Reshaping a nanobody against PhnH

The target is PhnH, a protein of the bacterial phosphonate C-P lyase system: MRIPLQASASLSFQHQQARAYRTLLMAFAYPARLQQLEVGAMQACIDCLLDTATRVALSVGSHAWCERILATGAMLSSQPEWVFAGPALADLDSIPTGSREVPEEGATVVIGVEALSETALHTPGELCIGARGAGLKEPTLLFVSGLKRGVIEHHQAWHGEYPCGVDLLLCAGRQVVALPRHLTLELR

The starting binder is a 125-residue nanobody: QVQLVETGGGLVQAGGSLRLSCAASGRPISDYIMAWFRQAPGTEREFVALIFDDGLALYADSVKGRFVISRDNDKNMAYLQMNSLKSEDTAIYYCGALDRRKSVILVGSGSYDYWGQGTQVTVSS

Computed backbone of the complex, before any changes:
């Protein structure tokens, strides 16, 4: 993980970046649980996770973040480690899932959505996702608005052959949640 | 439906320049993200550059700083200015168009709905 080093960076900025990075690590360590950031979640993912050694891909829906992503020095690639996408992402089969030999080359997809909550949002088209698996004491509910259901439905398809798959990071405002490939997700 | 025709390919010495043109017909290119891909024999089509309807351009790392994509919506044209050409730039170059409303991966050739016939660029040493 790269922490930005700039000639004019303040100690306060370095502490903020370290806290954001820690929160992102907690999102993976405690999957399907909302984590709260001090900055925008999409901004944090870009600033903390990407550097000049990182391969990325973008969808049409990620236009707003293109300049920030490129400023990290990350390389555009058809074999990305990270995919930044909008909530209507449709070409789900093109995302790398890794292979039996190198399952770690499965991508992480970072998706901006409208809202995330651990309780019902009561908005049209909200998704209720039941999650279970390693890292969860008991089945957990997550509510998402502004995400196409096909992304969640495809999560199991990405899993495919053990241990391949795709991890998801959902971002809304200053909230983030990870849905790693090993989870079982169920739309309620 | 949009039809695309590439022109401007040819033989050029290493270090030289070429400008490719992509003429579109049938629909205005303002509805599309325009891109250039290239394909050498025995390989898959490789992303080169794309340009959004608002003019924001993205480049493959291998061409960044040497190639410039541009568009002229009034003339329904897209362009690829290729400078400081290298032998590894030898390929058939294809113009592609992607409906800007689709939510697909931008650097994947499978995301693009419309393609031209291609124009050959050969860089001699």
């Amino acid at each position: 993980m790269r922490i930005p080093l700039q000639a004019s960076a303040s100690l306060s900025f370095q502490h903020q970046q370290a806290r954001a990075y820690r929160t992102l690590l907690m999102a993976f360590a405690y999957p399907a649980r909302l984590q709260q950031l001090e900055v925008g979640a999409m901004q944090a993912c870009i600033d903390c996770l990407l550097d000049t050694a990182t391969r990325v891909a973008l969808s049409v829906g990620s236009h707003a973040w293109c300049e920030r992503i490129l400023a990290t020095g990350a390389m555009l690639s058809s074999q990305p480690e990270w995919v930044f996408a909008g909530p209507a992402l449709a070409d789900l089969d093109s995302i790398p899932t890794g292979s039996r030999e190198v399952p770690e080359e499965g991508a992480t997809v970072v998706i901006g959505v409208e809202a995330l909550s651990e309780t019902a949002l009561h908005t049209p088209g909200e998704l209720c996702i039941g999650a279970r698996g390693a890292g969860l004491k008991e089945p957990t509910l997550l509510f998402v608005s502004g995400l196409k259901r096909g992304v969640i439905e495809h999560h199991q398809a990405w899993h495919g052959e053990y241990p391949c798959g795709v991890d998801l990071l959902l971002c809304a405002g200053r909230q983030v949640v990870a849905l790693p490939r090993h989870l079982t997700l169920e739309l309620r | 439906q949009v039809q695309l025709v590439e022109t401007g390919g040819g033989l050029v010495q290493a270090g030289g320049s070429l400008r490719l043109s992509c003429a579109a017909s049938g629909r205005p290119i303002s509805d599309y993200i325009m891109a250039w891909f290239r394909q050498a024999p025995g390989t898959e089509r490789e992303f080169v550059a794309l340009i959004f309807d608002d003019g924001l351009a993205l480049y493959a790392d291998s061409v960044k700083g040497r190639f410039v994509i541009s568009r002229d919506n009034d003339k329904n044209m897209a362009y690829l200015q290729m400078n400081s050409l290298k032998s590894e730039d030898t390929a058939i170059y294809y113009c592609g168009a992607l409906d800007r409303r689709k939510s697909v991966i931008l650097v994947g050739s499978g995301s693009y709905d419309y393609w031209g016939q291609g124009t050959q660029v050969t860089v001699s040493s």

The site combines a target helix bearing His63, Cys66, Glu67 and Leu70 with the strand and loops around Leu58 to Val60, Leu76 and Ala88 to Asp91. The nanobody's CDR2 lies against the helix, while its CDR3 forms backbone hydrogen bonds with target Leu58, Val60 and Ala90. Numbering is sequential along each chain, with no antibody scheme.

Every structure and verdict here comes from computer prediction, with no assay behind it. Each design mutates the nanobody and is compared with the template, the best design so far.

The first mutation, L58A in CDR2, is predicted to boost binding. The leucine touched target Cys66, Leu70 and Leu76, and alanine keeps only Leu70. Meanwhile, binder Phe47 reaches target Leu76 and binder Ile105 reaches target Val83, though contacts with target Val60 are lost. A smaller side chain may let its neighbors settle closer. This design becomes the template.

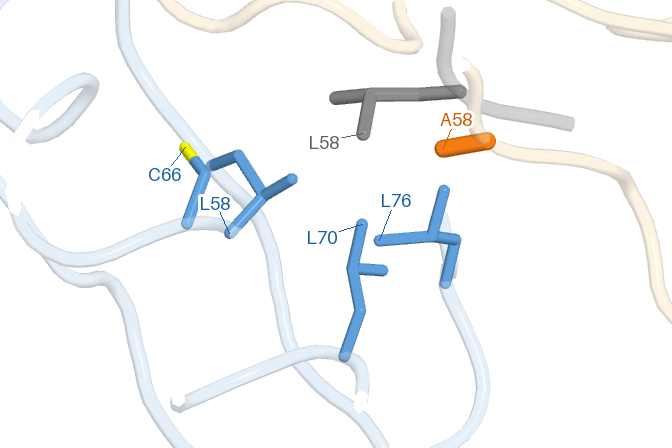
L58A beside target Leu58, Cys66, Leu70 and Leu76, with the old side chain gray, the new one orange and target residues blue. These views use one predicted model apiece and draw its polar contacts as dashes; a bond that most other predictions lack is treated as absent in the text.

R100K and S103I, both in CDR3, are together predicted to be very harmful. The calculation cannot place this binder reliably, so its contacts are unknown. In the template, Arg100 only grazes target Val60, whereas Ser103 hydrogen-bonds to the target backbone at Ala88 and Leu89. Isoleucine has no hydroxyl to do that, which makes it the likelier culprit.

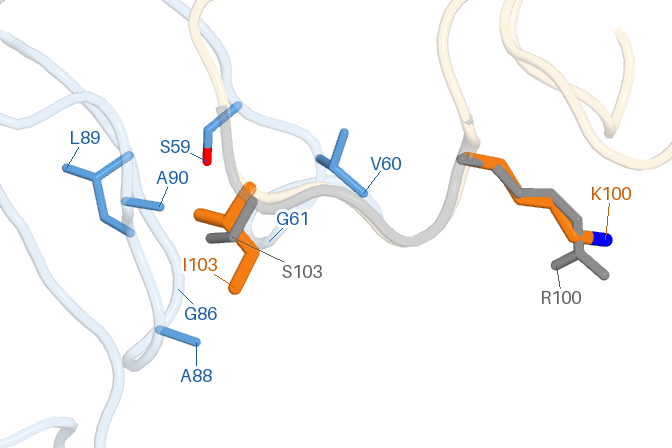
S103I and R100K laid onto the earlier design's pose, near target Ser59 to Gly61 and Ala88 to Ala90.

The combination A58L, R100A and V104G is strongly disfavored by the calculation. Binder Leu58 regains its old contacts, undoing the earlier helpful change, and position 100 stays marginal. Gly104 keeps the backbone bond to target Val60 but gives up valine's contact with Asp91, and binder Ser103 loses its backbone pairing with target Ala90. The blame cannot be divided among the three.

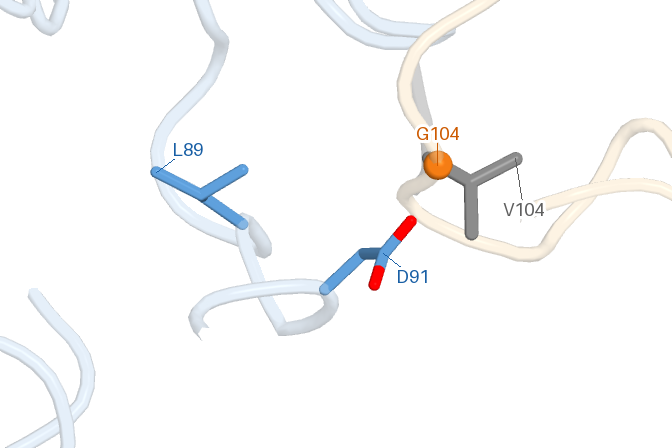
V104G near target Leu89 and Asp91.

On its own, S111R in CDR3 is predicted to diminish binding. Serine sits at the edge of target Asp91 in this template, and arginine forms a salt bridge with it. That looks attractive, so the contacts do not explain the result. Perhaps immobilizing a long side chain and stripping water from both charges costs more than the pairing returns.

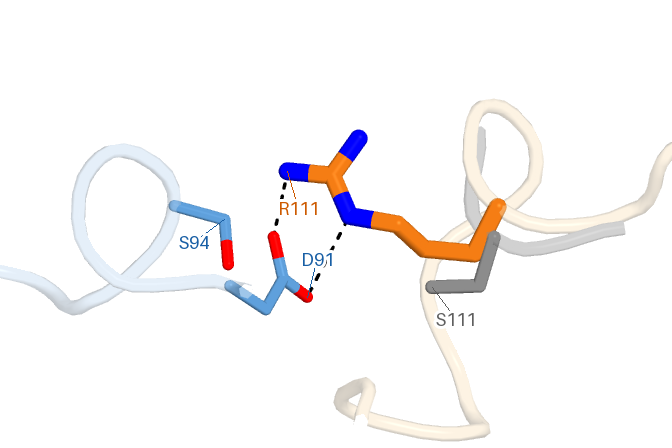
S111R with target Asp91 and Ser94.

Next come Y59K, S103L and S111N, predicted to diminish binding sharply. Position 59 in CDR2 skims target Leu76 with either side chain, and Asn111 gains a hydrogen bond to target Asp91. Leu103 rests against target Val60 and Ala88 but lacks serine's side-chain bonds to the backbone. Leaving those polar groups without a partner may be the main cost.

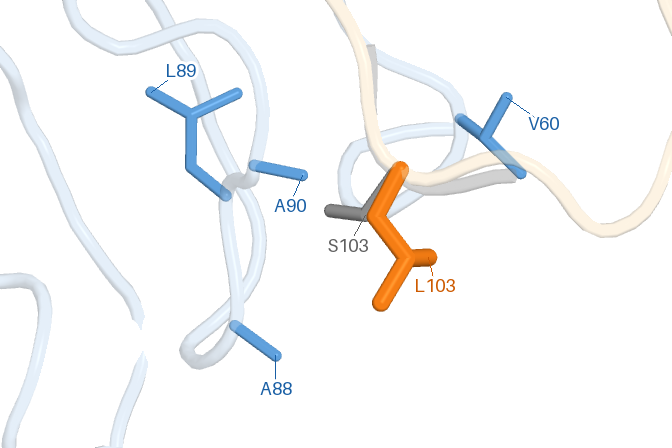
S103L among target Val60, Ala88, Leu89 and Ala90.

A trio in CDR3, R100S, G108F and G110S, is predicted to be helpful. Neither glycine had a consistent partner. Now Phe108 lies against target Ser78 and Ser94, Ser110 just reaches Ser94, and position 100 remains peripheral. Covering fresh surface with an aromatic ring is a plausible source of the gain, although no mutation is tested alone. All three enter the template.

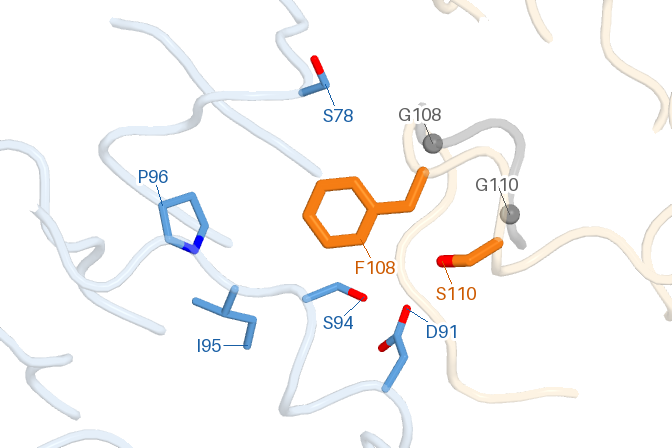
G108F and G110S near target Ser78, Asp91, Ser94, Ile95 and Pro96.

The calculation evaluates S110Y and disfavors it. Where serine made only a glancing contact with target Ser94, tyrosine both leans on it and hydrogen-bonds to it. The added contacts give no reason for the setback, though a large ring may be awkward to accommodate in this part of the loop.

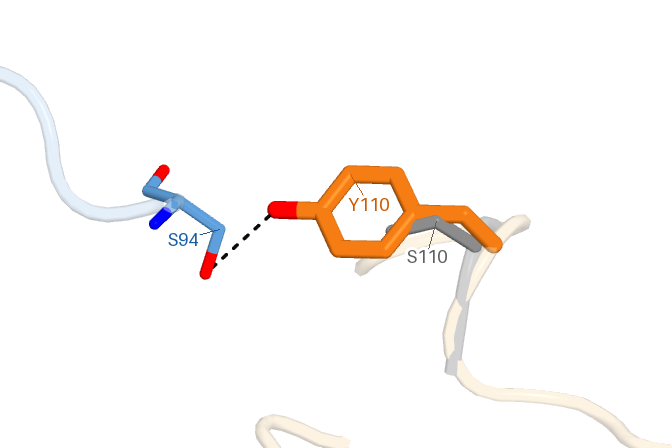
S110Y beside target Ser94.

Back in CDR2, A58Q is predicted to be severely harmful. Glutamine trades alanine's contact with target Leu70 for Cys66 and Leu76. Around it, binder Phe47 leaves target Leu76, binder Phe52 leaves target Cys66, and binder Asp54 loses its hydrogen bond to target His63. Like leucine, glutamine seems too large here, and it also brings a polar amide into greasy surroundings.

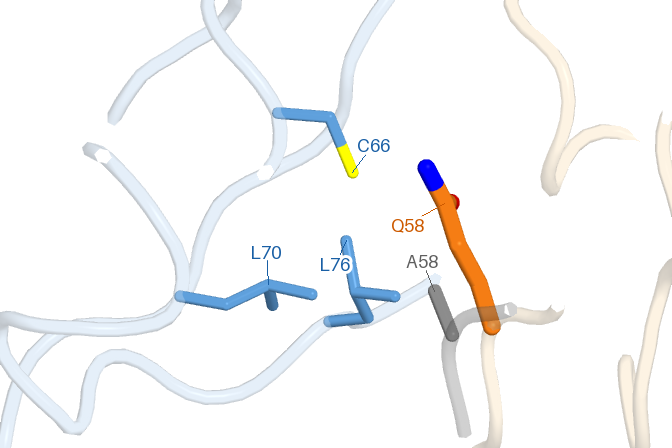
A58Q among target Cys66, Leu70 and Leu76.

Nearby, L56Q is predicted to be harmless, with no clear benefit either. Leucine lay against target Glu67, while glutamine touches Cys66 and hydrogen-bonds to His63. The exchange appears to be even, suggesting that this spot on the helix accepts polar and nonpolar partners. The template keeps leucine.

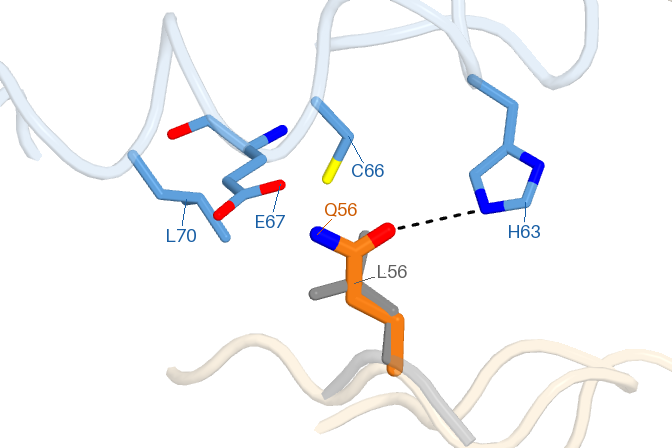
L56Q with target His63, Cys66, Glu67 and Leu70.

With L56F, S103L and F108I, binding is predicted to diminish greatly. No trustworthy arrangement of the complex emerges. The design alters the binder's contact with target Glu67, removes the hydroxyl that bonds to the backbone of target Leu89, and takes away the ring beside target Ser78 and Ser94. Any of these could contribute.

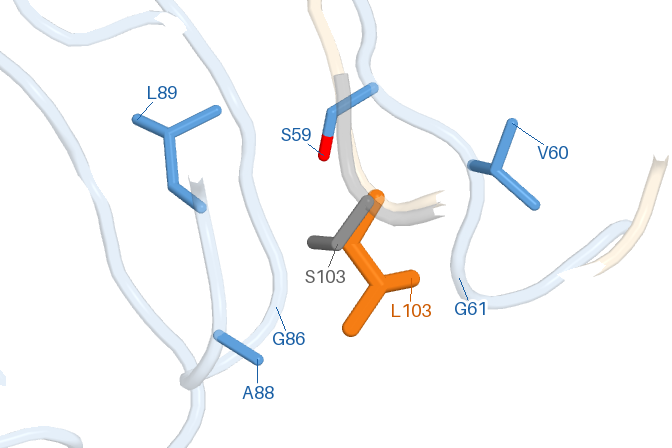
S103L near target Ser59 to Gly61, Gly86, Ala88 and Leu89.

Combining S103W, V104S and S111N is predicted to be harmful. Tryptophan spreads over target Gly61 and Gly86 through Leu89, but serine's bond to the Leu89 backbone disappears. Ser104 loses valine's contact with target Asp91, while Asn111 keeps the hydrogen bond that Ser111 makes to Asp91 in this template. Broader coverage apparently does not offset what is lost.

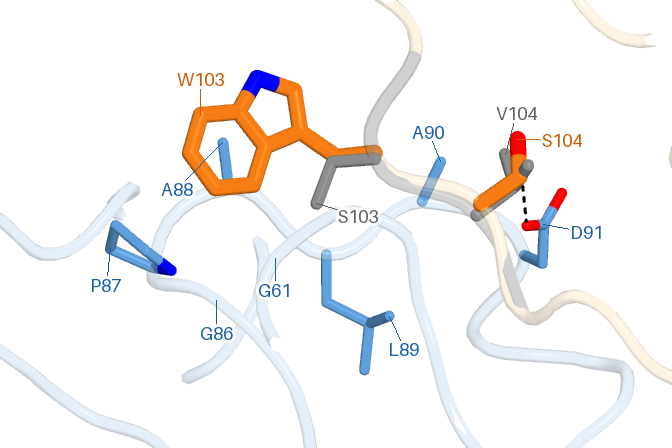
S103W and V104S against target Gly61 and Gly86 through Asp91.

The pair I33L and S103F is heavily disfavored by the calculation. In CDR1, position 33 goes from brushing target Val60 to having no regular partner. Phe103 touches target Gly61 and Ala88 and keeps the backbone pairing with Ala90, but its ring cannot replace the hydroxyl's bond to Leu89. Again, a nonpolar group seems poorly matched to exposed backbone.

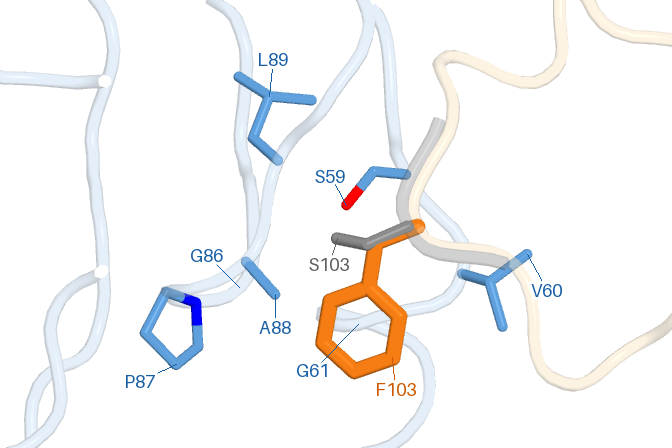
S103F near target Ser59 to Gly61 and Gly86 through Leu89.

Y59E, I105M and S111Y together are predicted to cut binding substantially. Position 59 still makes little contact. Met105 keeps target Val83 and Ile95 and reaches Ala57 and Leu58, but lets go of Leu89 and Asp91, including its backbone bond to the latter. Tyr111 moves from target Asp91 to Ser94, and binder Val104 loses Asp91 too. Abandoning that carboxylate is a likely cost.

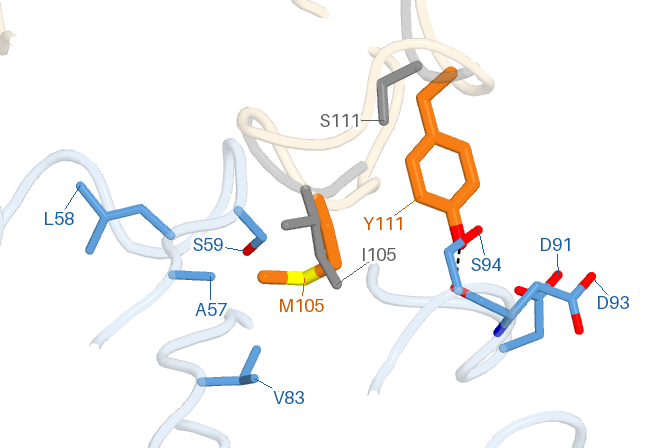
I105M and S111Y near target Ala57 to Ser59, Val83, Asp91 and Ser94.

Two conservative mutations, S103T and V104L, are disfavored by the calculation. Threonine touches target Gly86, Ala88 and Leu89, yet despite having a hydroxyl it does not retain serine's bond to the Leu89 backbone. Leu104 adds a contact with target Ala90. The extra bulk may hold the loop in a poorer position for hydrogen bonding.

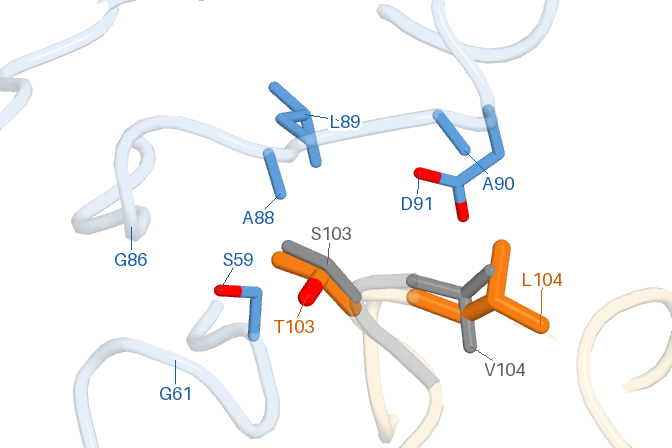
S103T and V104L near target Ser59, Gly61, Gly86 and Ala88 to Asp91.

The design carrying F52V, L56M and I105L is predicted to diminish binding. In CDR2, Val52 scarcely reaches the helix where phenylalanine covered target His63 and Cys66. Met56 shifts from target Glu67 to Cys66, and binder Asp54 loses its bond to His63. Leu105 gives up target Val83, Ile95 and the backbone bond to Asp91. Both loops appear to fit less snugly.

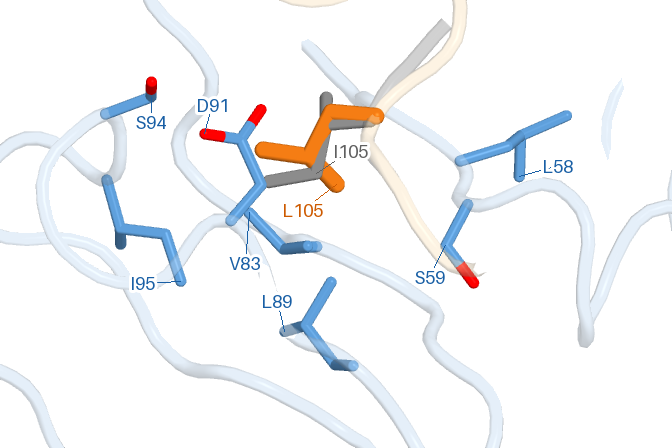
I105L among target Leu58, Ser59, Val83, Leu89, Asp91 and Ile95.

Pairing S103D with V104G is predicted to boost binding greatly. Aspartate keeps the backbone pairing with target Ala90 and the bond to Leu89, and adds hydrogen bonds to target Ser59 and the backbone of Val60, Gly61 and Gly86. A carboxylate suits such a cradle because it can accept bonds from several backbone NH groups at once. Gly104 loses contact with target Asp91 but stays bonded to Val60, and its flexibility may help the aspartate seat itself. Their separate contributions are unknown, and both join the template.

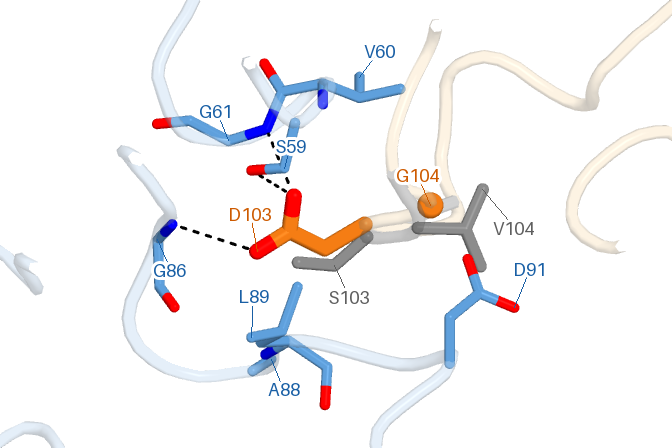
S103D and V104G with target Ser59 to Gly61, Gly86, Ala88, Leu89 and Asp91.

Against this template, F52P, L56I and D103E are predicted to be harmful. Glutamate has the same charge as aspartate but misses the backbone of target Val60 and Leu89, perhaps because it is too long. Pro52 and Ile56 both lose target Cys66. Although the Ile56 backbone gains a bond to target His63, binder Asp54 loses its own, so the helix side may share the blame.

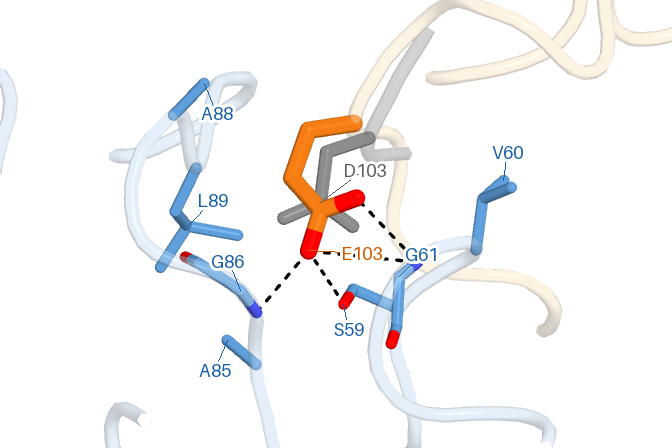
D103E near target Ser59 to Gly61, Ala85, Gly86, Ala88 and Leu89.

S110L with S111G is strongly disfavored by the calculation. In the template, these serines hydrogen-bond to target Ser94 and Asp91 respectively, and neither replacement holds a lasting contact. The binder shifts, and its Asp103 swaps side-chain bonds to target Ser59, Val60 and Gly61 for bonds made through its own backbone. The serines probably help keep CDR3 aligned.

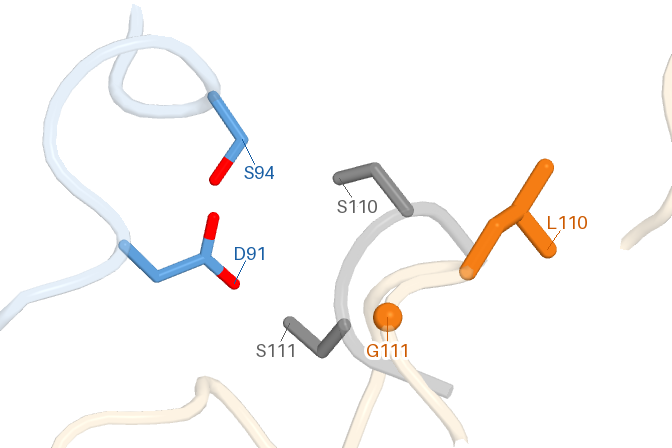
S110L and S111G beside target Asp91 and Ser94.

The best design overall carries L58A, R100S, S103D, V104G, G108F and G110S. Its interface is modelled with confidence, and it is predicted to bind far better than the starting nanobody.

Its sequence is: QVQLVETGGGLVQAGGSLRLSCAASGRPISDYIMAWFRQAPGTEREFVALIFDDGLAAYADSVKGRFVISRDNDKNMAYLQMNSLKSEDTAIYYCGALDSRKDGILVFSSSYDYWGQGTQVTVSS

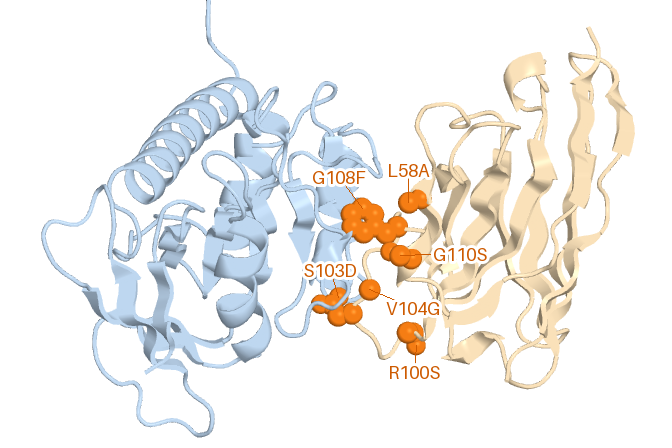
The whole final complex, with the target pale blue, the binder pale orange and side chains that differ from the start as orange spheres.

What the predictions favor against PhnH is a CDR3 that satisfies the target's exposed backbone. Binder position 103 does best with a short carboxylate, aspartate, reaching between target Ser59 to Gly61 and Gly86 to Leu89, with glycine next door at 104. Designs with hydrophobic residues, threonine or glutamate at 103 all fare worse, though each carries other mutations too.

Further along the binder, the calculation prefers branched, nonpolar Ile105 against target Val83, Leu89 and Ile95, and aromatic Phe108 over target Ser78, Pro80, Ser94 and Ile95. Small hydroxyl side chains at 110 and 111 suit target Ser94 and Asp91. Tyrosine at 110 and arginine at 111 are disfavored despite the polar contacts they add.

Along the target helix, the favored binder keeps Phe52 and Asp54 facing His63, has some freedom between leucine and glutamine at 56, and uses a small alanine at 58, where longer side chains are best avoided. Across this site, the predictions seem to reward side chains of the right size more than extra contacts.